Designing a nanobody against a bacterial toxin

The target is a bacterial toxin, or possibly one domain of it: MKPFRWSPEKNEIVKAERGMSFERIVVSIEAGGLLDILAHSNQAKYPGQRVLVVACDSYVYLVPFVEEEDYFFLKTVIPSRKATRDYLDQGETDAEK

The starting design is a 117-residue nanobody: QVQLQESGGGLVEAGGSLRLSCLGSGLDDDIDYVGWFRQAPGKEREFVASIIIFADNTNYADSVKGRFTISRDNAKNTVYLQMSSLKPEDTAVYYCAGLQDWDEYVWGQGTQVTVSS

A model of the two together, with the target as the first chain:
């Protein structure tokens, strides 16, 4: 797998506002947390982008990226309820009490 | 389309408390992150607190840790910001925002909080 890179400025935003970092995502991938790689669901706005589906801390994060010649450039980190249900909570029916 | 409406702002003395509400309409699986931000006159908008609604994961700016608590009531489609031990430097317009469309924020209209000394 090509090495991962990202904007240092974006990483600070993701850390401050979402409590996550690209470093933490990479550690999770290396620990076996990469569940899938998908085409970006909004190809009209983000043509050619793909998405890493990453399990971290019992939740699933979507990580859009662009493949460059020598690296994958990670764009952002987005928590996803739908992906958490689809990849981790299959068959779970308990609503939050 | 998701729409967000803040309420609960007002004038309060230093050391007092307020609870802000962020009412969401159209919330579904597309919005999992809600954050509170604030903007004082002449300053940039800054992060205050956030919640990943369905994981109950919260995050706070250092300046408000221990004083502010973010929470949610999914039956009412509402996220709350309980503010305590308010200081004059907390004076700002407070906005809630939902993370939508692959890293775009949907913003509420804002509610003014004024903390008098």
């Amino acid at each position: 797998m090509k090495p991962f890179r990202w904007s240092p400025e974006k990483n600070e935003i993701v850390k401050a506002e979402r409590g996550m970092s690209f470093e933490r995502i990479v550690v999770s991938i290396e620990a076996g947390g990469l569940l899938d790689i998908l085409a970006h669901s909004n190809q009209a706005k983000y043509p050619g982008q793909r998405v890493l589906v990453v399990a971290c801390d019992s939740y699933v994060y979507l990580v859009p990226f662009v493949e460059e010649e020598d690296y994958f450039f990670l764009k952002t980190v987005i928590p996803s309820r739908k992906a958490t249900r689809d990849y981790l909570d299959q068959g779970e029916t308990d609503a939050e009490k | 389309q998701v729409q967000l409406q803040e309420s609960g702002g007002g004038l309060v003395e230093a050391g007092g408390s307020l609870r802000l509400s962020c009412l969401g309409s159209g919330l579904d699986d597309d919005i999992d992150y809600v954050g509170w931000f604030r903007q004082a006159p002449g300053k940039e908008r800054e992060f205050v607190a956030s919640i990943i609604i369905f994981a109950d994961n919260t995050n706070y700016a250092d300046s408000v840790k221990g004083r502010f608590t973010i929470s949610r009531d999914n039956a009412k489609n509402t996220v709350y910001l309980q503010m305590s031990s308010l200081k004059p430097e907390d004076t700002a317009v407070y906005y809630c925002a939902g993370l939508q469309d692959w890293d775009e924020y949907v913003w509420g209209q804002g509610t003014q909080v004024t903390v008098s000394s």

Residues are numbered sequentially along each chain, not by an antibody scheme. Every structure and outcome here is a computer prediction, with nothing measured.

The nanobody sits with all three binding loops on the toxin. In CDR1, D29 pairs with the target's R81 and R85, D32 hydrogen-bonds to target Y59, and Y33 lies against target E17 and R18. CDR2 also covers target Y59, while framework residues F37 and F47 rest on target E17. In CDR3, W102 nestles around the target's H40 and Y46, D103 forms salt bridges with target K10 and R18, and E104 pairs with target K45.

Each round makes several changes to the baseline, the best nanobody so far. They are kept only if the variant is predicted to bind better.

Round 1. What does Y33F/L99V/D103N do? Result: the variant is predicted to bind far worse. In CDR3, neutral N103 gives up the salt bridges to target K10 and R18, turning toward target H40 and Q49. F33 lacks the hydroxyl to bond with the backbone of target E17, and V99 shifts from target R18 to I78. The lost charge is a plausible cause, though the changes cannot be separated.

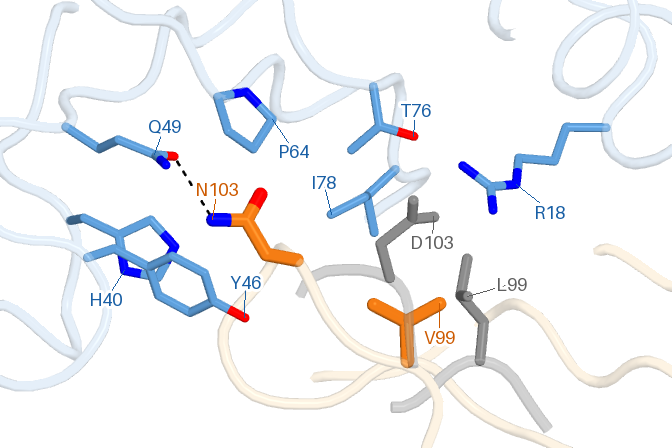
D103N and L99V near target R18, H40, Q49 and I78, with old side chains gray, new ones orange and target residues blue. In every panel, a dashed line is a polar contact in that particular model; a bond that most other predictions lack is treated as absent in the text.

Round 2. How does D28N/F54G/D101E/W102Y fare? Result: it is predicted to bind better and becomes the baseline. N28 gains a backbone hydrogen bond to target R81, and the longer E101 reaches target S41. Y102 covers less surface than tryptophan but hydrogen-bonds to target H40 and S41, while G54 gives up the ring that lay on target R81. New polar contacts may outweigh the lost packing.

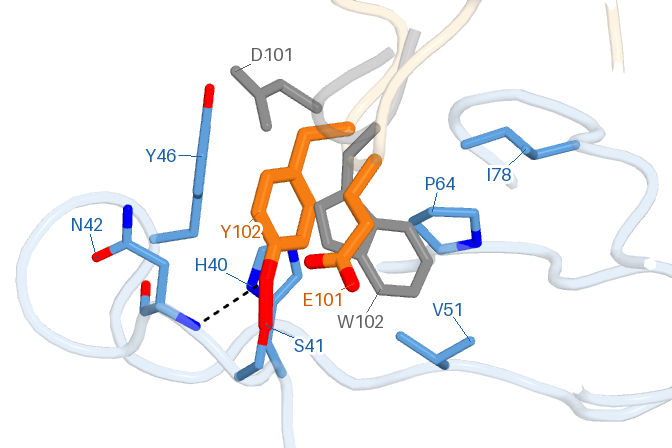
W102Y and D101E beside target H40, S41 and Y46.

Round 3. What about L27Q/Y33E/D103W? Result: predicted binding is far worse. W103 spreads over the target's H40, Y46, P64 and I78, but cannot pair with K10 and R18 as aspartate does. E33 forms its own salt bridge to target R18, and Q27 loses a backbone bond to target R81. Neither the added packing nor the relocated charge appears to compensate.

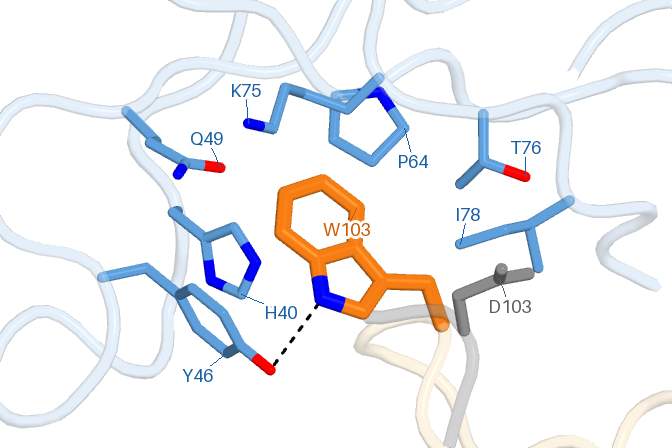
D103W among target H40, Y46, P64 and I78.

Round 4. Where does Y33N/G54A/L99N/Q100N lead? Result: to a design predicted to bind far worse. N33 leaves the target's E17 and R18 for P79, and N99 loses leucine's packing against target R18 and I78. A54 adds contact with target Y59 and R81, while position 100 stays peripheral. Short polar side chains probably cover the nonpolar stem of target R18 poorly.

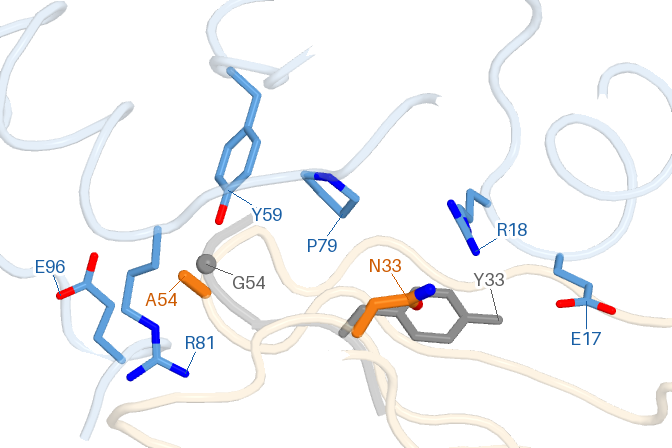
Y33N and G54A with target E17, R18, Y59, P79 and R81.

Round 5. What happens with A55F/Y102E/D103N? Result: the design is expected to bind far worse. N103 still touches target T76 but loses the hydrogen bond there and the salt bridges. E102 keeps only packing on target H40, and F55 rests on target Y59 as alanine did. The damage seems to lie in CDR3, where an acid next door does not stand in for D103.

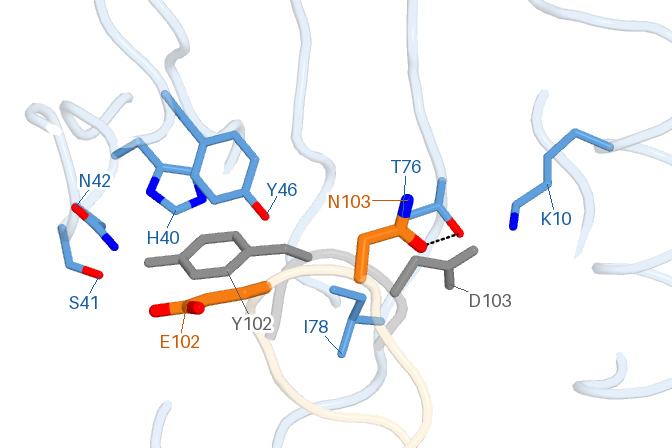
Y102E and D103N near target K10, H40, Y46 and T76.

Round 6. How does Y33L/A55I/Q100D compare? Result: it is predicted to bind better and takes over as the baseline. L33 surrenders the hydrogen bond to the backbone of target E17 and lies against target R18 and P79, whose carbon-rich surfaces suit leucine. The binder's Y105 regains a bond to target E17. I55 stays on target Y59, and D100 only grazes target I78. No single change can claim the gain.

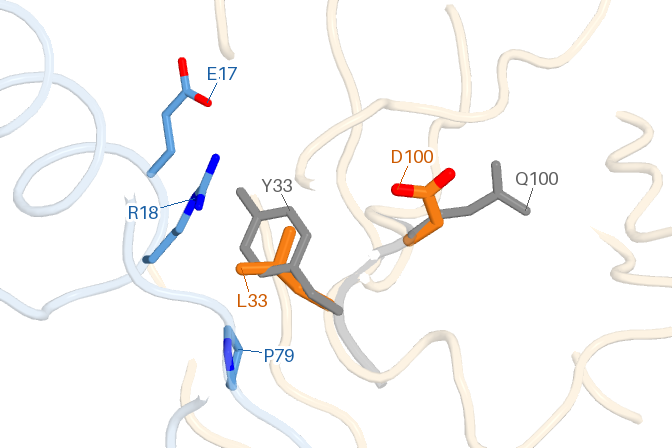
Y33L and Q100D with target E17, R18 and P79.

Round 7. What comes of L27I/I31R/D32G/S50R? Result: the variant is predicted to bind far worse. In CDR1, D32 hydrogen-bonds to the target's Y59 and the backbone of S80 and R81, and glycine has no side chain to do this. R31 loses a backbone bond to target R81, and R50 trades its bond to target E17 for contact with R18. Adding arginines beside the target's own is probably unhelpful too.

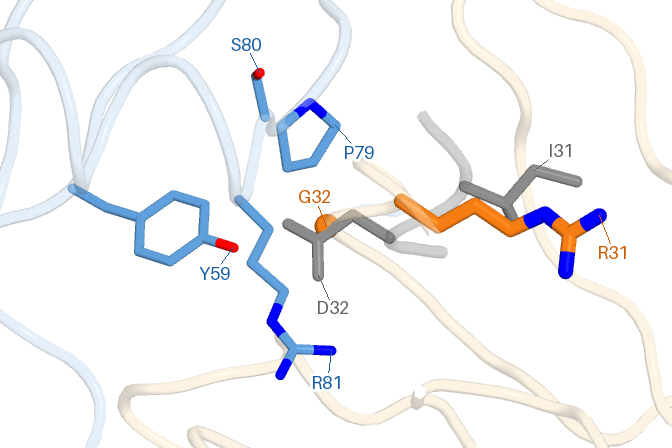
D32G and I31R beside target Y59, P79, S80 and R81.

Round 8. What is the effect of N28H/L33P/I52S/Y105T? Result: predicted binding is far worse. No reliable pose emerges, so the new contacts are unknown. The replaced residues touch the target's R81, R18, P79, Y59 and E17, and proline may also distort CDR1, but any explanation is a guess.

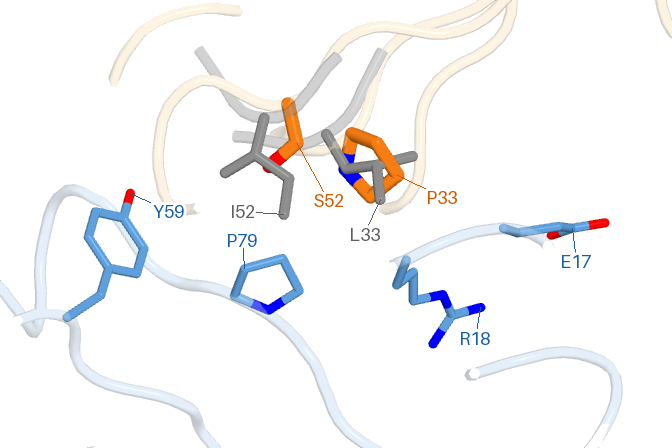
L33P and I52S with target E17, R18, Y59 and P79.

Round 9. How does I31V/L33Y/Y102W turn out? Result: it is expected to bind far worse. Y33 recovers its bond to the backbone of target E17 but leaves P79, and the binder's F37 and Y105 lose hold of target E17. V31 drops the backbone bond to target R81. W102 keeps tyrosine's contacts and adds a backbone bond to target Y46, so suspicion falls on CDR1.

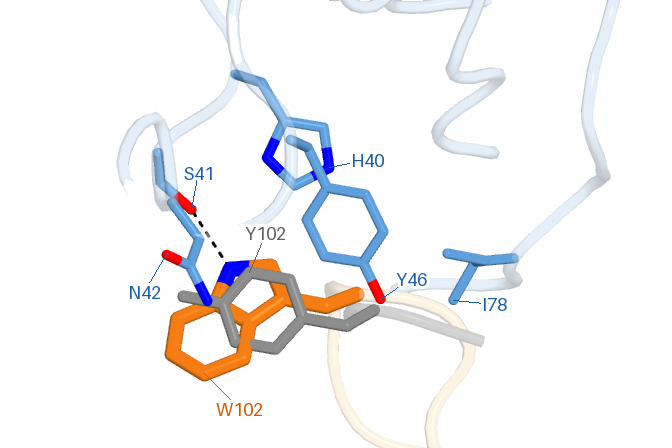
Y102W beside target H40, S41, N42 and Y46.

Round 10. What does I31Y/D32I/D103G/E104D bring? Result: a design predicted to bind far worse. I32 packs against target I78 and P79 but cannot make aspartate's hydrogen bonds, G103 abandons target K10 and R18, and Y31 makes no lasting contact. D104 preserves glutamate's links to target K45 and Y46, which points toward the other changes.

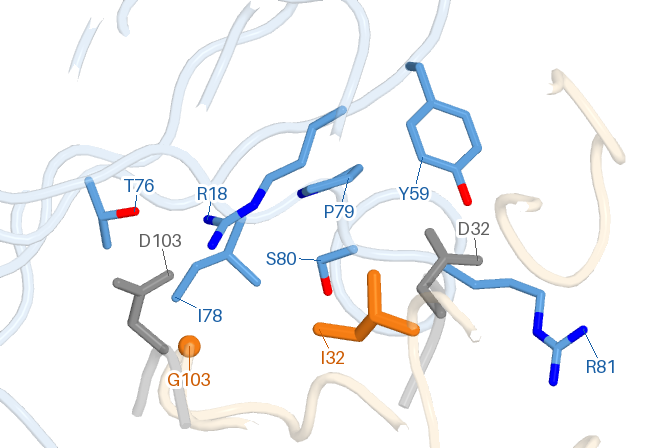
D32I and D103G with target R18, Y59, T76, I78 and R81.

Round 11. What about L33Q/G54H/I55R/D103Y? Result: this variant is predicted to bind far worse. Y103 settles against the target's nonpolar V51, L62, P64 and I78 at the cost of the salt bridges. Q33, H54 and R55 each add a contact, with the backbone of target E17, target R81 and the backbone of target D57 respectively. The lost charge pairing seems to matter more.

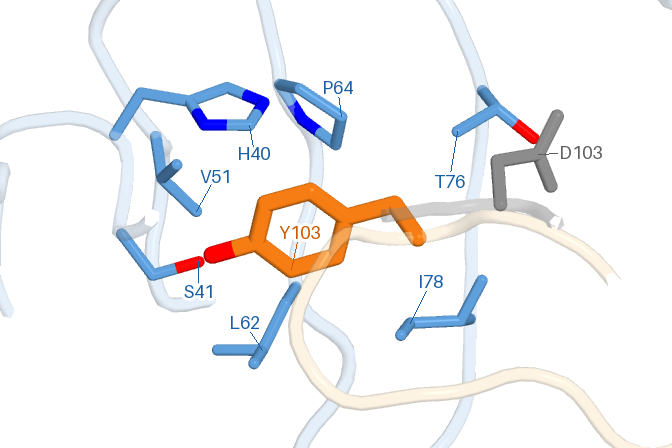
D103Y among target H40, V51, L62, P64 and I78.

Round 12. How does L27P/L99S/D103F/E104V do? Result: predicted binding is far worse. F103 occupies the same nonpolar patch as Y103, and V104 lets go of target K45 and Y46, leaving CDR3 without its salt bridges. S99 also loses target R18, and P27 stays off the target. Swapping acids for hydrophobic residues looks a poor match for these basic partners.

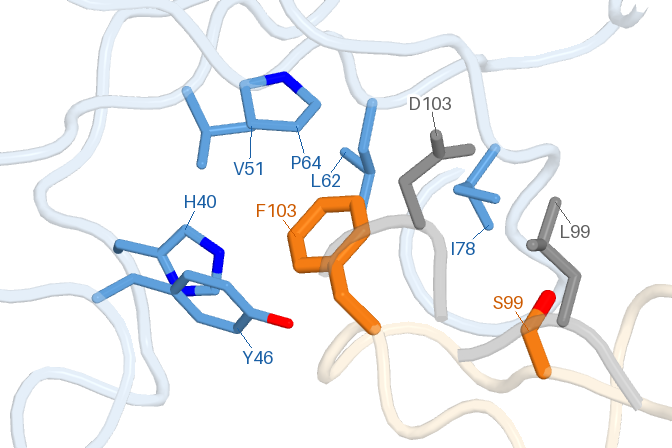
D103F and L99S near target H40, V51, L62, P64 and I78, with the old binder overlaid on the new pose.

Round 13. What follows from D32W/E101Y/E104D? Result: the design is expected to bind far worse, and its pose is too uncertain to read. E104D kept its contacts in round 10 and E101 sits at the fringe, so the leading suspect is bulky W32, replacing a small acid fitted closely against target Y59 and P79 to R81.

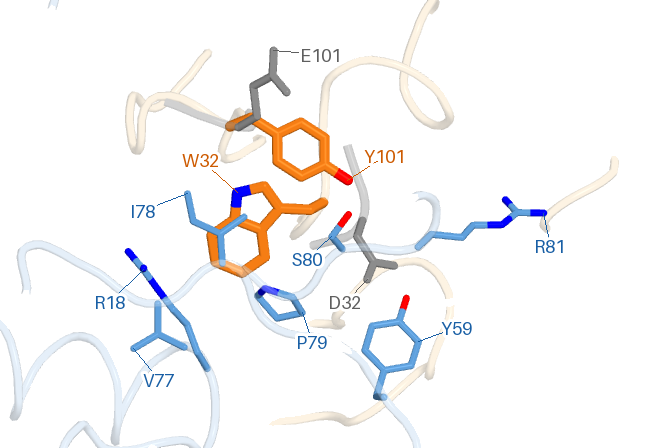
D32W and E101Y with target Y59, I78, P79, S80 and R81.

Round 14. Where does D30A/L33I/G54L land? Result: it is predicted to bind far worse. I33 touches the same target residues as leucine, L54 adds packing on target Y59, R81 and T84, and A30 gives up only a glancing contact with target K82. The binder's N59 does lose target E17 and G19, but the contacts hardly explain so large a drop.

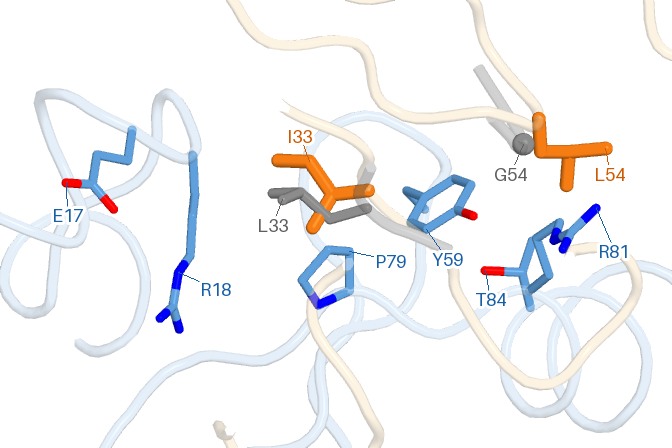
L33I and G54L with target R18, Y59, P79, R81 and T84.

Round 15. What does I53L/G54E/D100G do? Result: predicted binding is far worse. E54 gains a salt bridge to target R81, while L53 and G100 make little or no contact. Meanwhile, the binder's D32 loses target P79 and its bond to the backbone of S80. A second acid near target R81 may disturb D32, or the loop may favor glycine's flexibility at 54.

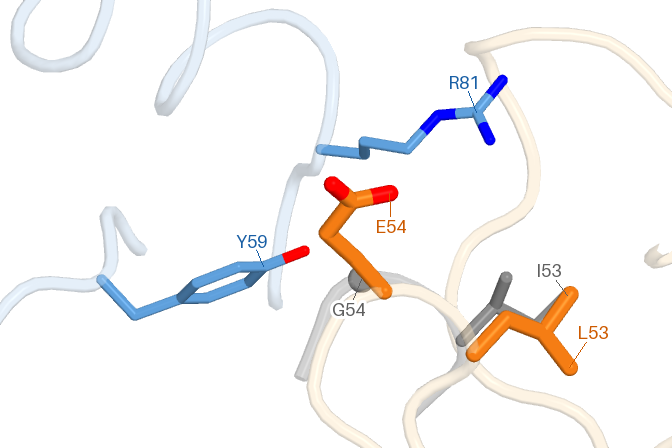
G54E and I53L beside target Y59 and R81.

Round 16. And I53L/D56G/Y102W? Result: the variant is predicted to bind better and is the new baseline. L53 now packs against target R81, and W102 adds the backbone bond to target Y46. G56 makes no lasting contact, so any effect is presumably indirect. I53L and Y102W both appeared in variants that fell short, a reminder that a change shares its outcome with its companions.

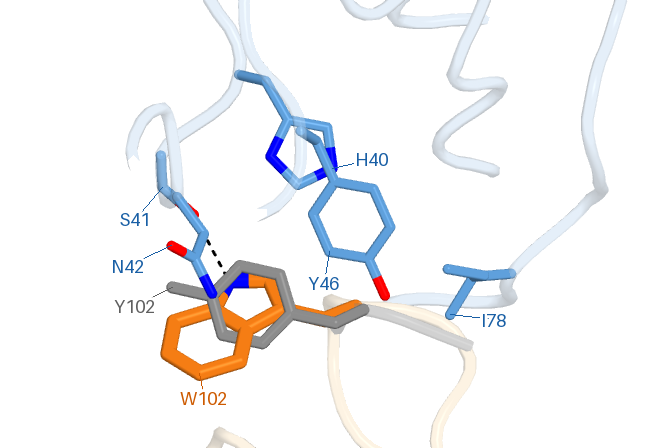
Y102W with target H40, S41, N42 and Y46.

Round 17. How does D29S/L33I/L99F fare? Result: it is expected to bind far worse. S29 loses the salt bridge to target R85, and F99 fails to reproduce leucine's fit against target R18 and I78. I33 keeps the same partners, but neighboring D32 loses target Y59 even as it pairs with target R81. Both charge and shape may contribute.

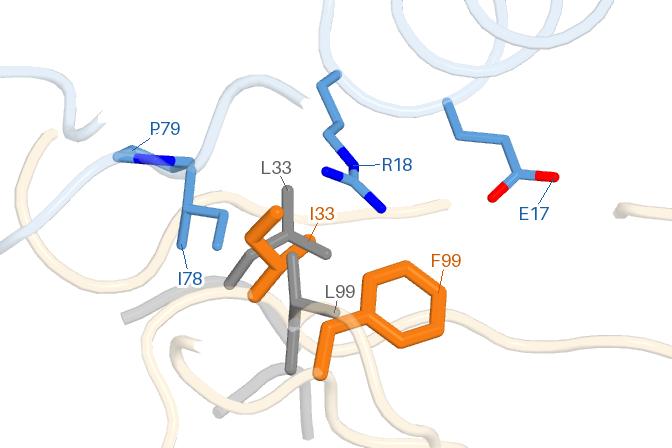
L33I and L99F near target E17, R18, I78 and P79.

Round 18. What happens with L27E/I52S/N59K? Result: the design is predicted to bind worse, though less severely than in the previous round. In CDR2, S52 loses isoleucine's packing on target Y59 and P79. The binder's K59 lies along target A16, E17 and G19 without forming a salt bridge or keeping asparagine's bond to G19. E27 finds no partner, and D32 loses its bonds to the target backbone.

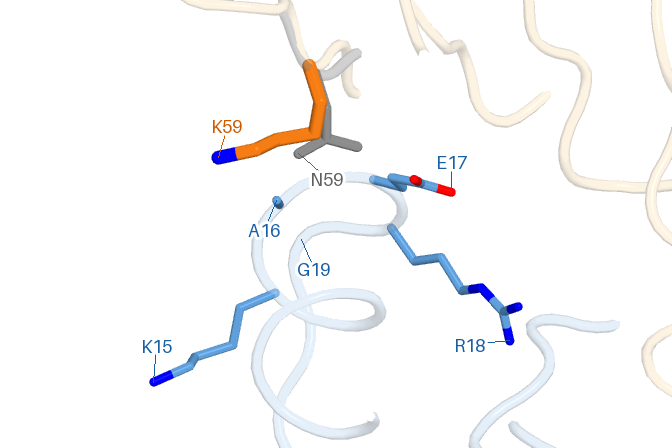
The binder's N59K beside target A16, E17, R18 and G19.

Round 19. What about D32Y/L99Y/D100M? Result: predicted binding is far worse. Y32 lies on target I78 and P79 without aspartate's hydrogen bonds. Y99 leaves target R18 and I78 to bond with E17, and M100 makes no lasting contact. The binder's R72 also ends up near the like-charged target R81, suggesting that the larger rings shift the whole fit.

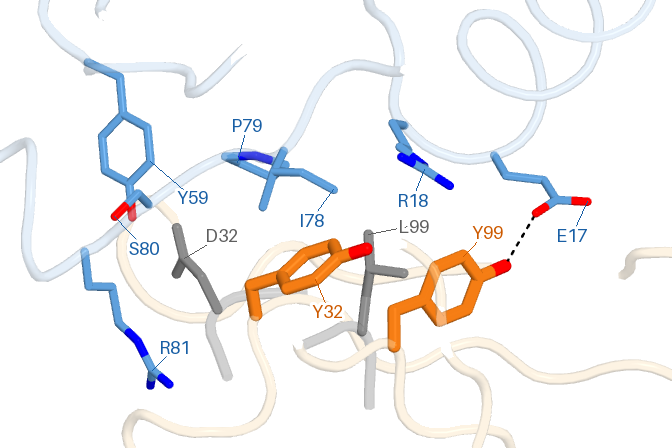
D32Y and L99Y with target E17, R18, Y59, I78 and P79.

The best design comes from round 16. It carries D28N/Y33L/I53L/F54G/A55I/D56G/Q100D/D101E, with W102 restored, has a confidently modelled interface, and is predicted to bind far better than the start.

Its sequence is: QVQLQESGGGLVEAGGSLRLSCLGSGLNDDIDLVGWFRQAPGKEREFVASIILGIGNTNYADSVKGRFTISRDNAKNTVYLQMSSLKPEDTAVYYCAGLDEWDEYVWGQGTQVTVSS

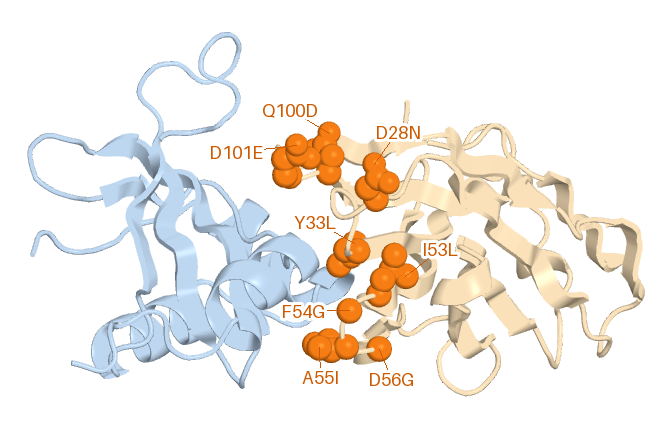
The final complex, with the target pale blue, the binder pale orange and side chains that differ from the start as orange spheres.

So what does this toxin want? The predictions favor well-placed acids: binder D103 between target K10 and R18, and D32 bonding to target Y59 and the backbone of S80 and R81. Every variant replacing either is predicted to bind far worse, though always alongside other changes. Binder D29 and an acid at 104 add pairings with target R85 and K45.

Around these, the predictions favor leucine at binder positions 33 and 99, flanking target R18, and aliphatic side chains at 52, 53 and 55, against target Y59, P79 and R81. Position 102 suits an aromatic ring, tryptophan or tyrosine, beside target H40 and Y46, and position 54 does best as glycine. They argue against trading the key aspartates for hydrophobic bulk, shrinking or enlarging L99, and filling position 54 just to gain a contact.